Nanobody edits against a DUF982 domain-containing protein

A tryptophan sits in a loop beside the helices that form most of this site on a DUF982 domain-containing protein. The binder is a nanobody with three variable loops, CDR1 to CDR3. Every structure and change in binding described here is a computer prediction rather than an experimental observation.

Target sequence: MYDMKWQAPIVIVLPFPDGPQRIGSVREAADCLMDRWPEPDCSFERDEALRICLEVFEGGASPQQAREAFLAAARAAGYVTTVQPM

Starting nanobody: QVQLQESGGGLVQAGGSLRLSCAASGRTFEYLTVGWFRQAPGKEREFVAAISAKGRSTKYVDSVKGRFTISRDNSKNTVYLEMNSLKPEDTAVYYCGAGVLSLGSSTPPSKYNYWGQGTQVTVSS

The two are predicted to dock like this:
Amino acid sequence: MYDMKWQAPIVIVLPFPDGPQRIGSVREAADCLMDRWPEPDCSFERDEALRICLEVFEGGASPQQAREAFLAAARAAGYVTTVQPM
Amino acid sequence: QVQLQESGGGLVQAGGSLRLSCAASGRTFEYLTVGWFRQAPGKEREFVAAISAKGRSTKYVDSVKGRFTISRDNSKNTVYLEMNSLKPEDTAVYYCGAGVLSLGSSTPPSKYNYWGQGTQVTVSS
């Protein structure tokens, strides 16, 4: 868990009832991609982000790669995001 | 890296039932969509059913709706296909596949990254 945390968390604004959520780790991002993306509206960016998260869990990618992929997926889905400053 | 192994196939008379299992190894199974496919001799591998990673959504080919049920138990890293009211046309080798994908894109076999070895189901009349 510690090695999976992002130094600069992301705030993503999800539809009601969730609203703004702070995503500060690769695991939190993977769970968000799994639970909060519409199944019929799957996108290449969402699938790619989750694939990269799984690679981080297996030691094949960096947490920063997963963070960048998560941002791309959120923007492709039309979610509002804010990057917290370091 | 996920390894899949099917089991539960066999010979059954028409109208009978079988339960197939797809056992997975690896720590990422709970993030994968799993699909069952089947291949009869001389035919291409065809979609049967799929289940989302959390098990909340399922999809079936029309010819098995009402007869087959897909389910999963993530605590056992296993996906099941309960097959009831079996017909001779259900005879095939059944494969489970897994990958990072949504159910909306789960019918092409090319979307799946991991495959088991297959288990034979034979339905006699």

Numbering runs sequentially along each chain, without an antibody scheme. All edits are in the binder, and each mutant is made from and compared with the best design so far.

What does p.Tyr31Lys + p.Ser105Gly do to the starting design? This mutant is a poorer predicted binder. Tyr31 in CDR1 hydrogen-bonds to target Arg27 and Asp31 and rests against target Ala30, Met34, Leu54 and Phe57, while Ser105 in CDR3 has no lasting contact. The mutant cannot be placed reliably. Losing the ring may matter, but the two edits cannot be separated.

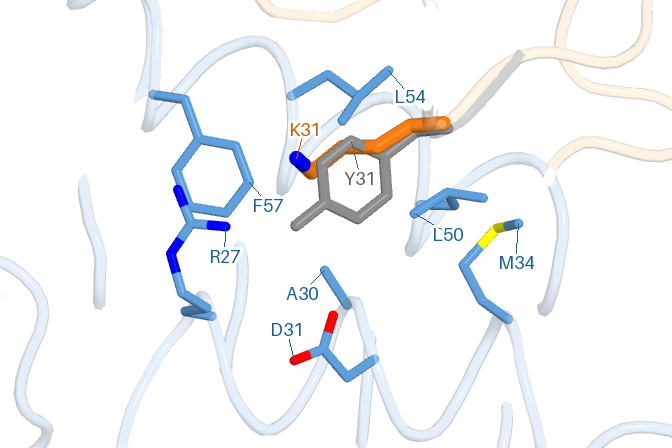
p.Tyr31Lys laid onto the earlier pose near target Arg27, Asp31, Met34 and Phe57, with the old side chain gray, the new one orange and target residues blue. Throughout, dashed lines are the polar contacts of just the one model drawn; the discussion ignores those that don't recur across predictions.

How does p.Leu103Gly in CDR3 fare? Predicted affinity decreases. Leu103 has no consistent target contact, so the contacts do not explain why the pose becomes uncertain. Glycine may make the loop too flexible.

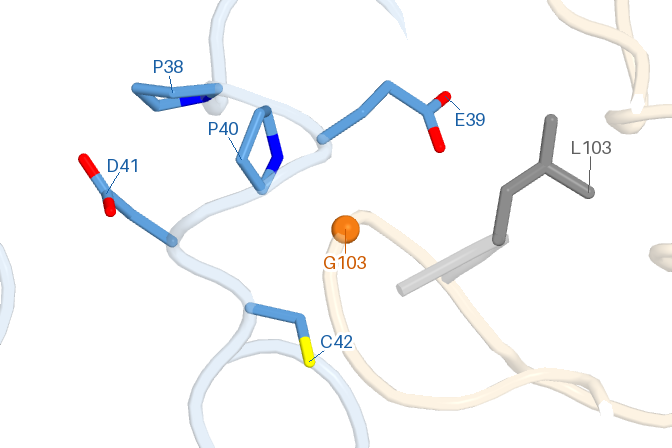
p.Leu103Gly laid onto the earlier pose near the target stretch from Pro38 to Cys42.

What follows from p.Arg27Lys in CDR1? Predicted binding is about the same, and the edit is not kept. Binder Arg27 only grazes target Phe57, and lysine, also positive, grazes target Met1 and Phe57.

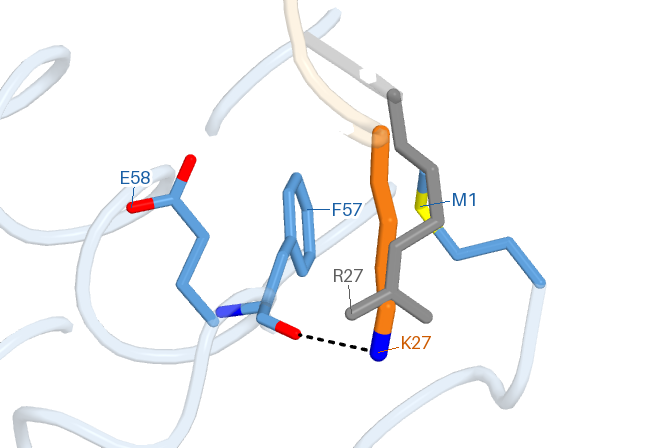
p.Arg27Lys with target Met1, Phe57 and Glu58.

What is the effect of p.Ser102Lys in CDR3? It is predicted to improve binding and is carried forward. Serine touches target Cys42. Lysine keeps that contact, lies along target Arg46 and hydrogen-bonds to the backbone of target Trp37, the loop tryptophan. Its reach and terminal amine probably make this possible. In CDR1, binder Arg27 and Thr28 gain backbone hydrogen bonds to target Glu58, and binder Leu32 meets target Leu54.

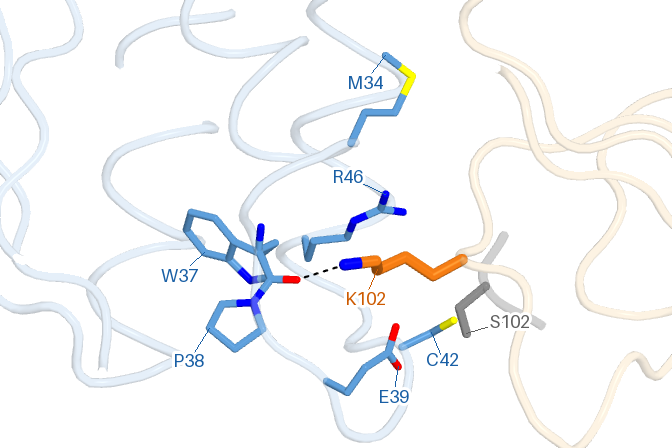
p.Ser102Lys with target Trp37, Glu39, Cys42 and Arg46.

How does p.Asn113Asp in CDR3 compare? The mutant is superior by the score and becomes the best design so far. Asparagine makes no regular contact, whereas the similarly sized but negative aspartate forms a salt bridge with target Arg51. That pairing seems to outweigh the loss of the binder's Thr28 backbone bond and Leu32 contact.

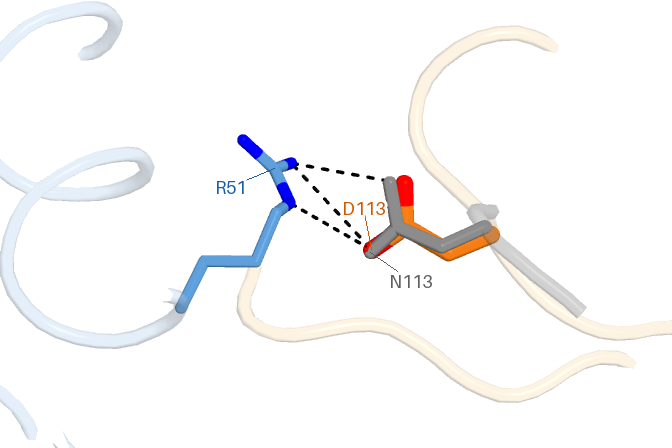
p.Asn113Asp with target Arg51.

What happens with p.Tyr31Arg + p.Lys54Arg? Predicted affinity increases, and both edits are kept. By now binder Tyr31 makes no hydrogen bonds. Arg31 gives up its contact with target Ala30 but retains target Met34, Leu54 and Phe57 and adds a salt bridge to target Asp31. In CDR2, Lys54 merely leans on target Met34 and Asp35, while Arg54 forms salt bridges with target Asp31 and Asp35. Arginine's broad, positive tip suits these acids, though this mutant cannot divide the credit. The binder's Thr28 bond and Leu32 contact also return.

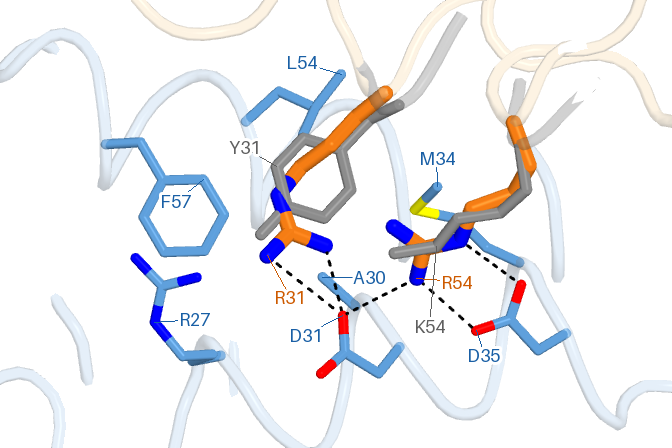
p.Tyr31Arg + p.Lys54Arg with target Asp31, Met34, Asp35, Leu54 and Phe57.

Where does p.Leu32Tyr in CDR1 lead? The mutant is roughly level by the score and is not adopted. Both side chains rest on target Leu54, and the larger ring finds no additional partner.

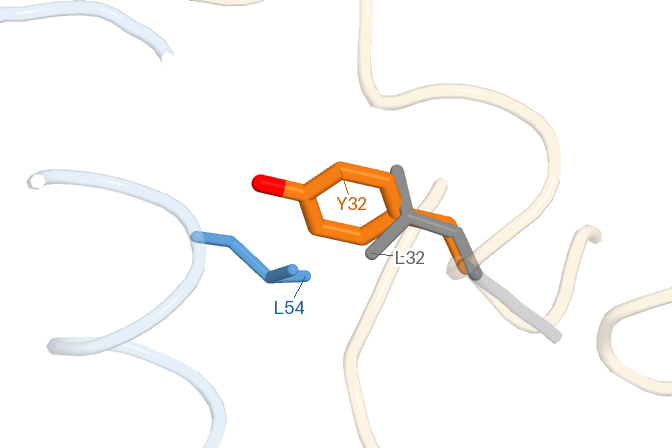
p.Leu32Tyr with target Leu54.

What about p.Arg31Tyr? It is predicted to impair binding. Tyrosine keeps the contacts with target Met34, Leu54 and Phe57, regains target Ala30 and hydrogen-bonds to target Arg27, but the salt bridge to target Asp31 is gone. Because binder Arg54 stays in place, this shows that Arg31 makes its own contribution, probably through that bridge.

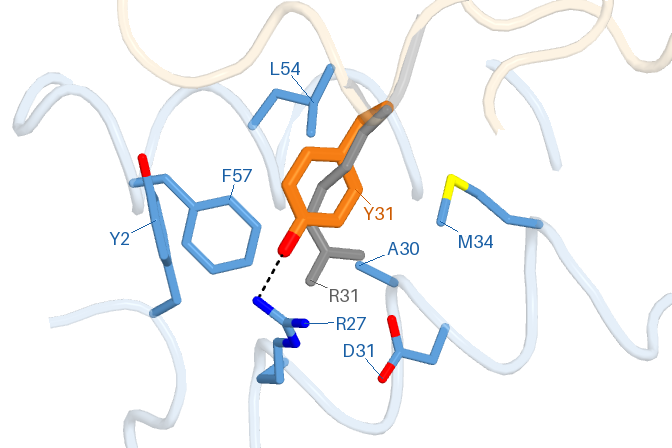
p.Arg31Tyr with target Arg27, Ala30, Asp31, Met34, Leu54 and Phe57.

How does p.Arg31Ser + p.Asp113Thr perform? It is a much poorer predicted binder, with no trustworthy pose. Serine has neither the charge nor the length that binder Arg31 uses against target Asp31 and its nonpolar neighbors. Threonine removes the charge of binder Asp113, which now only brushes target Arg51. Either edit could be responsible.

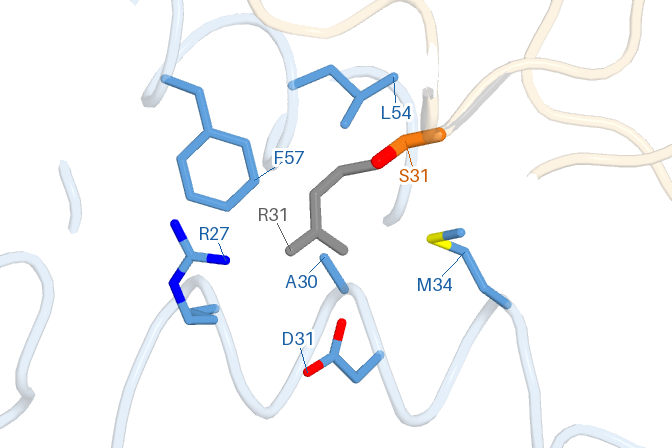
p.Arg31Ser laid onto the earlier pose near target Asp31, Met34, Leu54 and Phe57.

What does p.Gly104Asp in CDR3 do? Predicted affinity decreases. Glycine skims target Glu39, and aspartate holds no contact. Repulsion between the two acids is plausible, as is a loop shape that needs glycine.

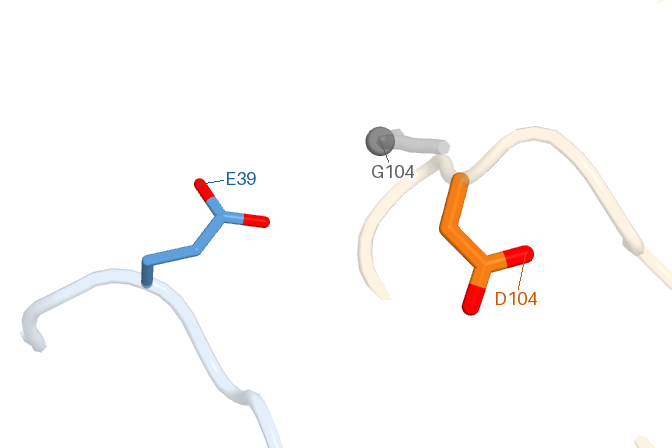
p.Gly104Asp with target Glu39.

What is the result of p.Asp113Gln? The mutant is far inferior by the score and has no dependable pose. Glutamine is longer and neutral, so some attraction to target Arg51 may be lost. Yet Asp113 makes only marginal contact, and earlier designs held a pose with neutral asparagine, so the contacts do not explain a drop this large.

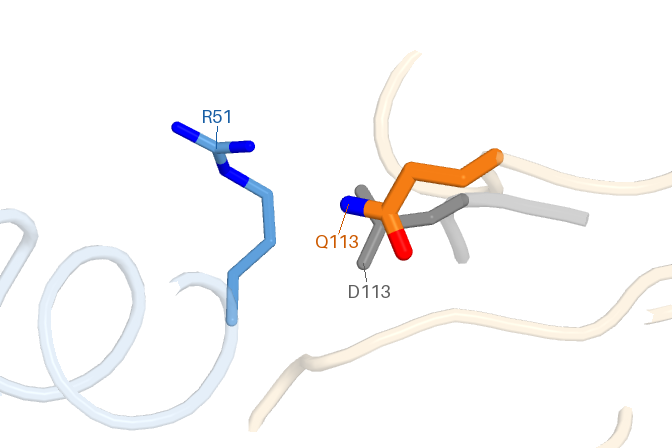
p.Asp113Gln with target Arg51.

How does p.Leu103Met turn out? It is a poorer predicted binder. Both side chains just graze target Glu39, leaving the difference unexplained. Taken with the glycine mutant, this suggests that leucine may help shape CDR3.

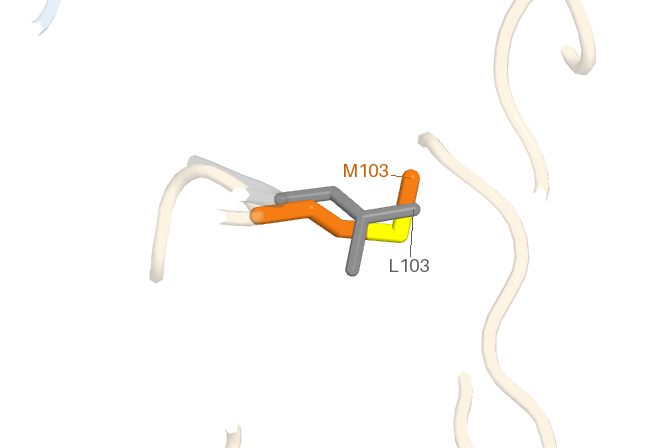
p.Leu103Met, with no target residue close enough to be drawn.

What comes of p.Thr28Ile + p.Val100Leu? Predicted affinity decreases sharply. Thr28 in CDR1 touches target Leu54, Phe57 and Glu58, hydrogen-bonding to Glu58 through both backbone and side chain. Val100 in CDR3 nestles against target Asp47, Leu50 and Arg51, with a backbone hydrogen bond to target Arg46. Isoleucine lacks the hydroxyl and leucine adds bulk. The mutant's placement is uncertain, and neither edit can be singled out.

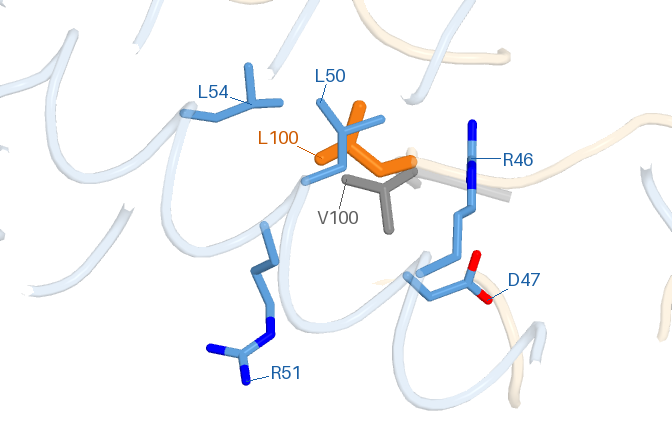
p.Val100Leu laid onto the earlier pose near target Arg46, Asp47, Leu50 and Arg51.

What does p.Arg54Tyr change? It is predicted to impair binding severely. The neutral ring cannot replace the salt bridges to target Asp31 and Asp35, and it lies against target Arg51 in a shifted pose. Binder Arg31 loses target Phe57, and binder Lys111 loses its salt bridge to target Asp47. Arg54 thus appears to help hold the whole nanobody in position.

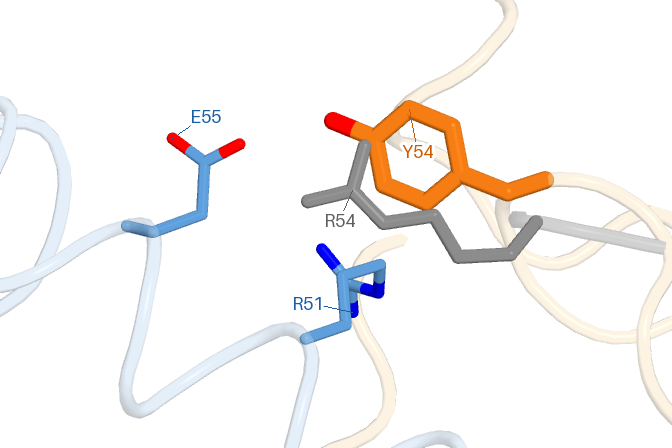
p.Arg54Tyr near target Arg51 and Glu55, with the old binder laid onto the new pose.

How does p.Arg54Lys + p.Val100Gly compare? This is a far poorer predicted binder, and no pose is credible. Lysine stays positive but lacks arginine's forked tip, while glycine removes the side chain that meets target Leu50. Earlier designs held a pose with binder Lys54, which casts suspicion on the glycine without isolating it.

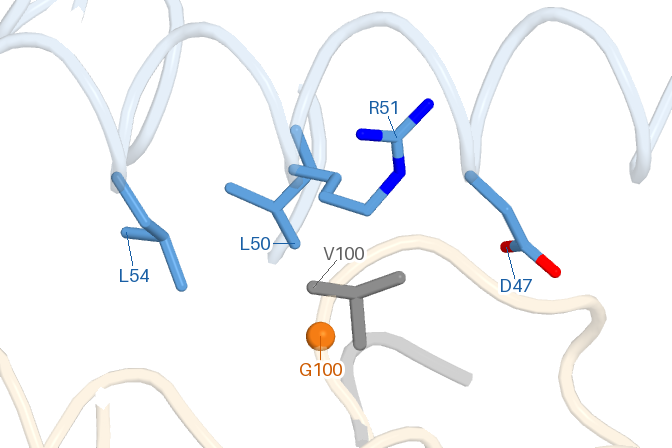
p.Val100Gly laid onto the earlier pose near target Asp47, Leu50, Arg51 and Leu54.

What happens with p.Arg31Trp? The mutant is markedly inferior by the score. Tryptophan spreads across target Met1, Ala30, Met34, Cys53, Leu54 and Phe57. Binder Glu30 gains a salt bridge to target Arg27, and binder Val100 reaches target Leu54. However, the bridge to target Asp31 disappears, along with the backbone bonds from binder Arg27 and Thr28 to target Glu58 and Thr28's packing there. Broader nonpolar contact apparently cannot make up for these losses.

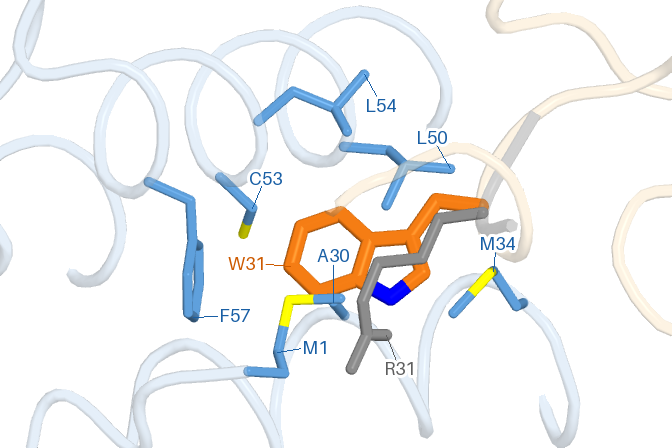
p.Arg31Trp with target Met1, Ala30, Met34, Cys53, Leu54 and Phe57.

What follows from p.Arg54Ser + p.Val100Ala? Predicted affinity decreases greatly, and the pose is unresolved. Serine cannot form salt bridges with target Asp31 and Asp35, and alanine offers target Leu50 less surface than valine. Their separate costs are unknown.

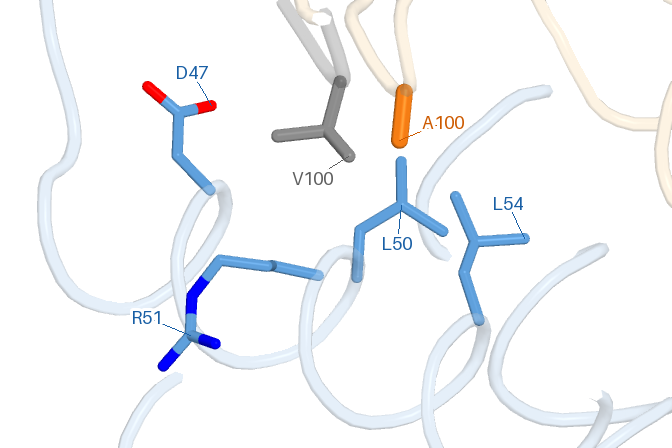
p.Val100Ala with target Asp47, Leu50, Arg51 and Leu54.

What is the effect of p.Val100His? It is predicted to impair binding heavily, leaving no reliable pose. As a lone edit, it shows that this position matters in itself. A larger, polar ring probably fits poorly where compact valine sits among target Asp47, Leu50 and Arg51.

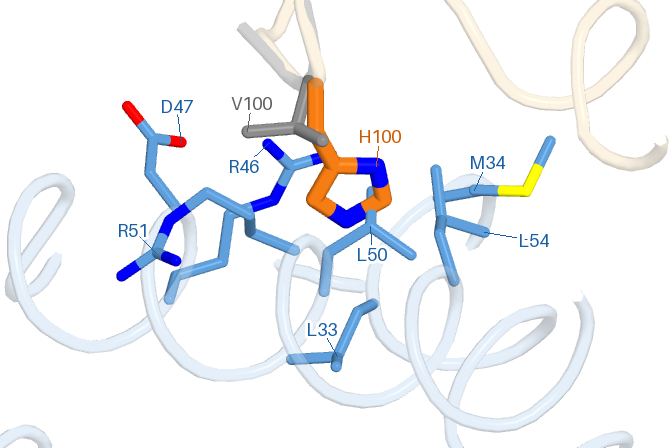
p.Val100His laid onto the earlier pose near target Arg46, Asp47, Leu50 and Arg51.

The best design overall carries p.Tyr31Arg + p.Lys54Arg + p.Ser102Lys + p.Asn113Asp. It is a far better predicted binder than the start, although its modelled interface is only moderately confident.

Final nanobody: QVQLQESGGGLVQAGGSLRLSCAASGRTFERLTVGWFRQAPGKEREFVAAISARGRSTKYVDSVKGRFTISRDNSKNTVYLEMNSLKPEDTAVYYCGAGVLKLGSSTPPSKYDYWGQGTQVTVSS

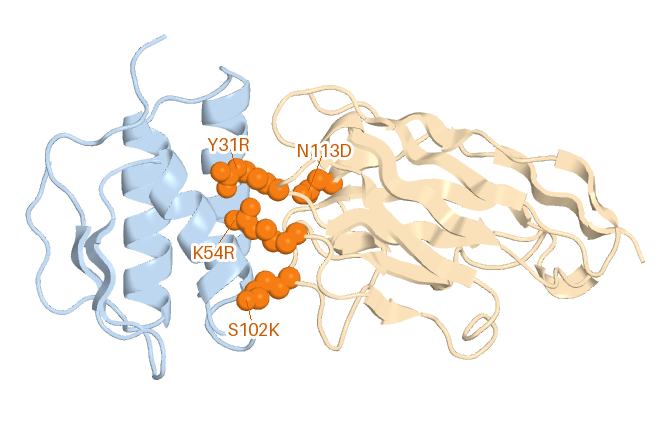
The final complex, with the target pale blue, the binder pale orange and the side chains that differ from the start as orange spheres.

The predictions favor a binder that matches this target's charges while covering its nonpolar patch. Arginines at binder positions 31 and 54 engage target Asp31, with the first also covering target Met34, Leu54 and Phe57 and the second reaching target Asp35. In CDR3, they favor compact valine at 100 against target Leu50, long lysine at 102 to reach the target Trp37 backbone, and aspartate at 113 near target Arg51. Binder Thr28 bonds to target Glu58 and binder Lys111 pairs with target Asp47, though neither is edited alone.

The predictions tolerate lysine at binder position 27 and tyrosine at 32 without gain. They argue against trading either interface arginine at 31 or 54 for an aromatic ring, against histidine at 100 or glutamine at 113, and against disturbing binder Leu103 and Gly104, however little those two touch the target.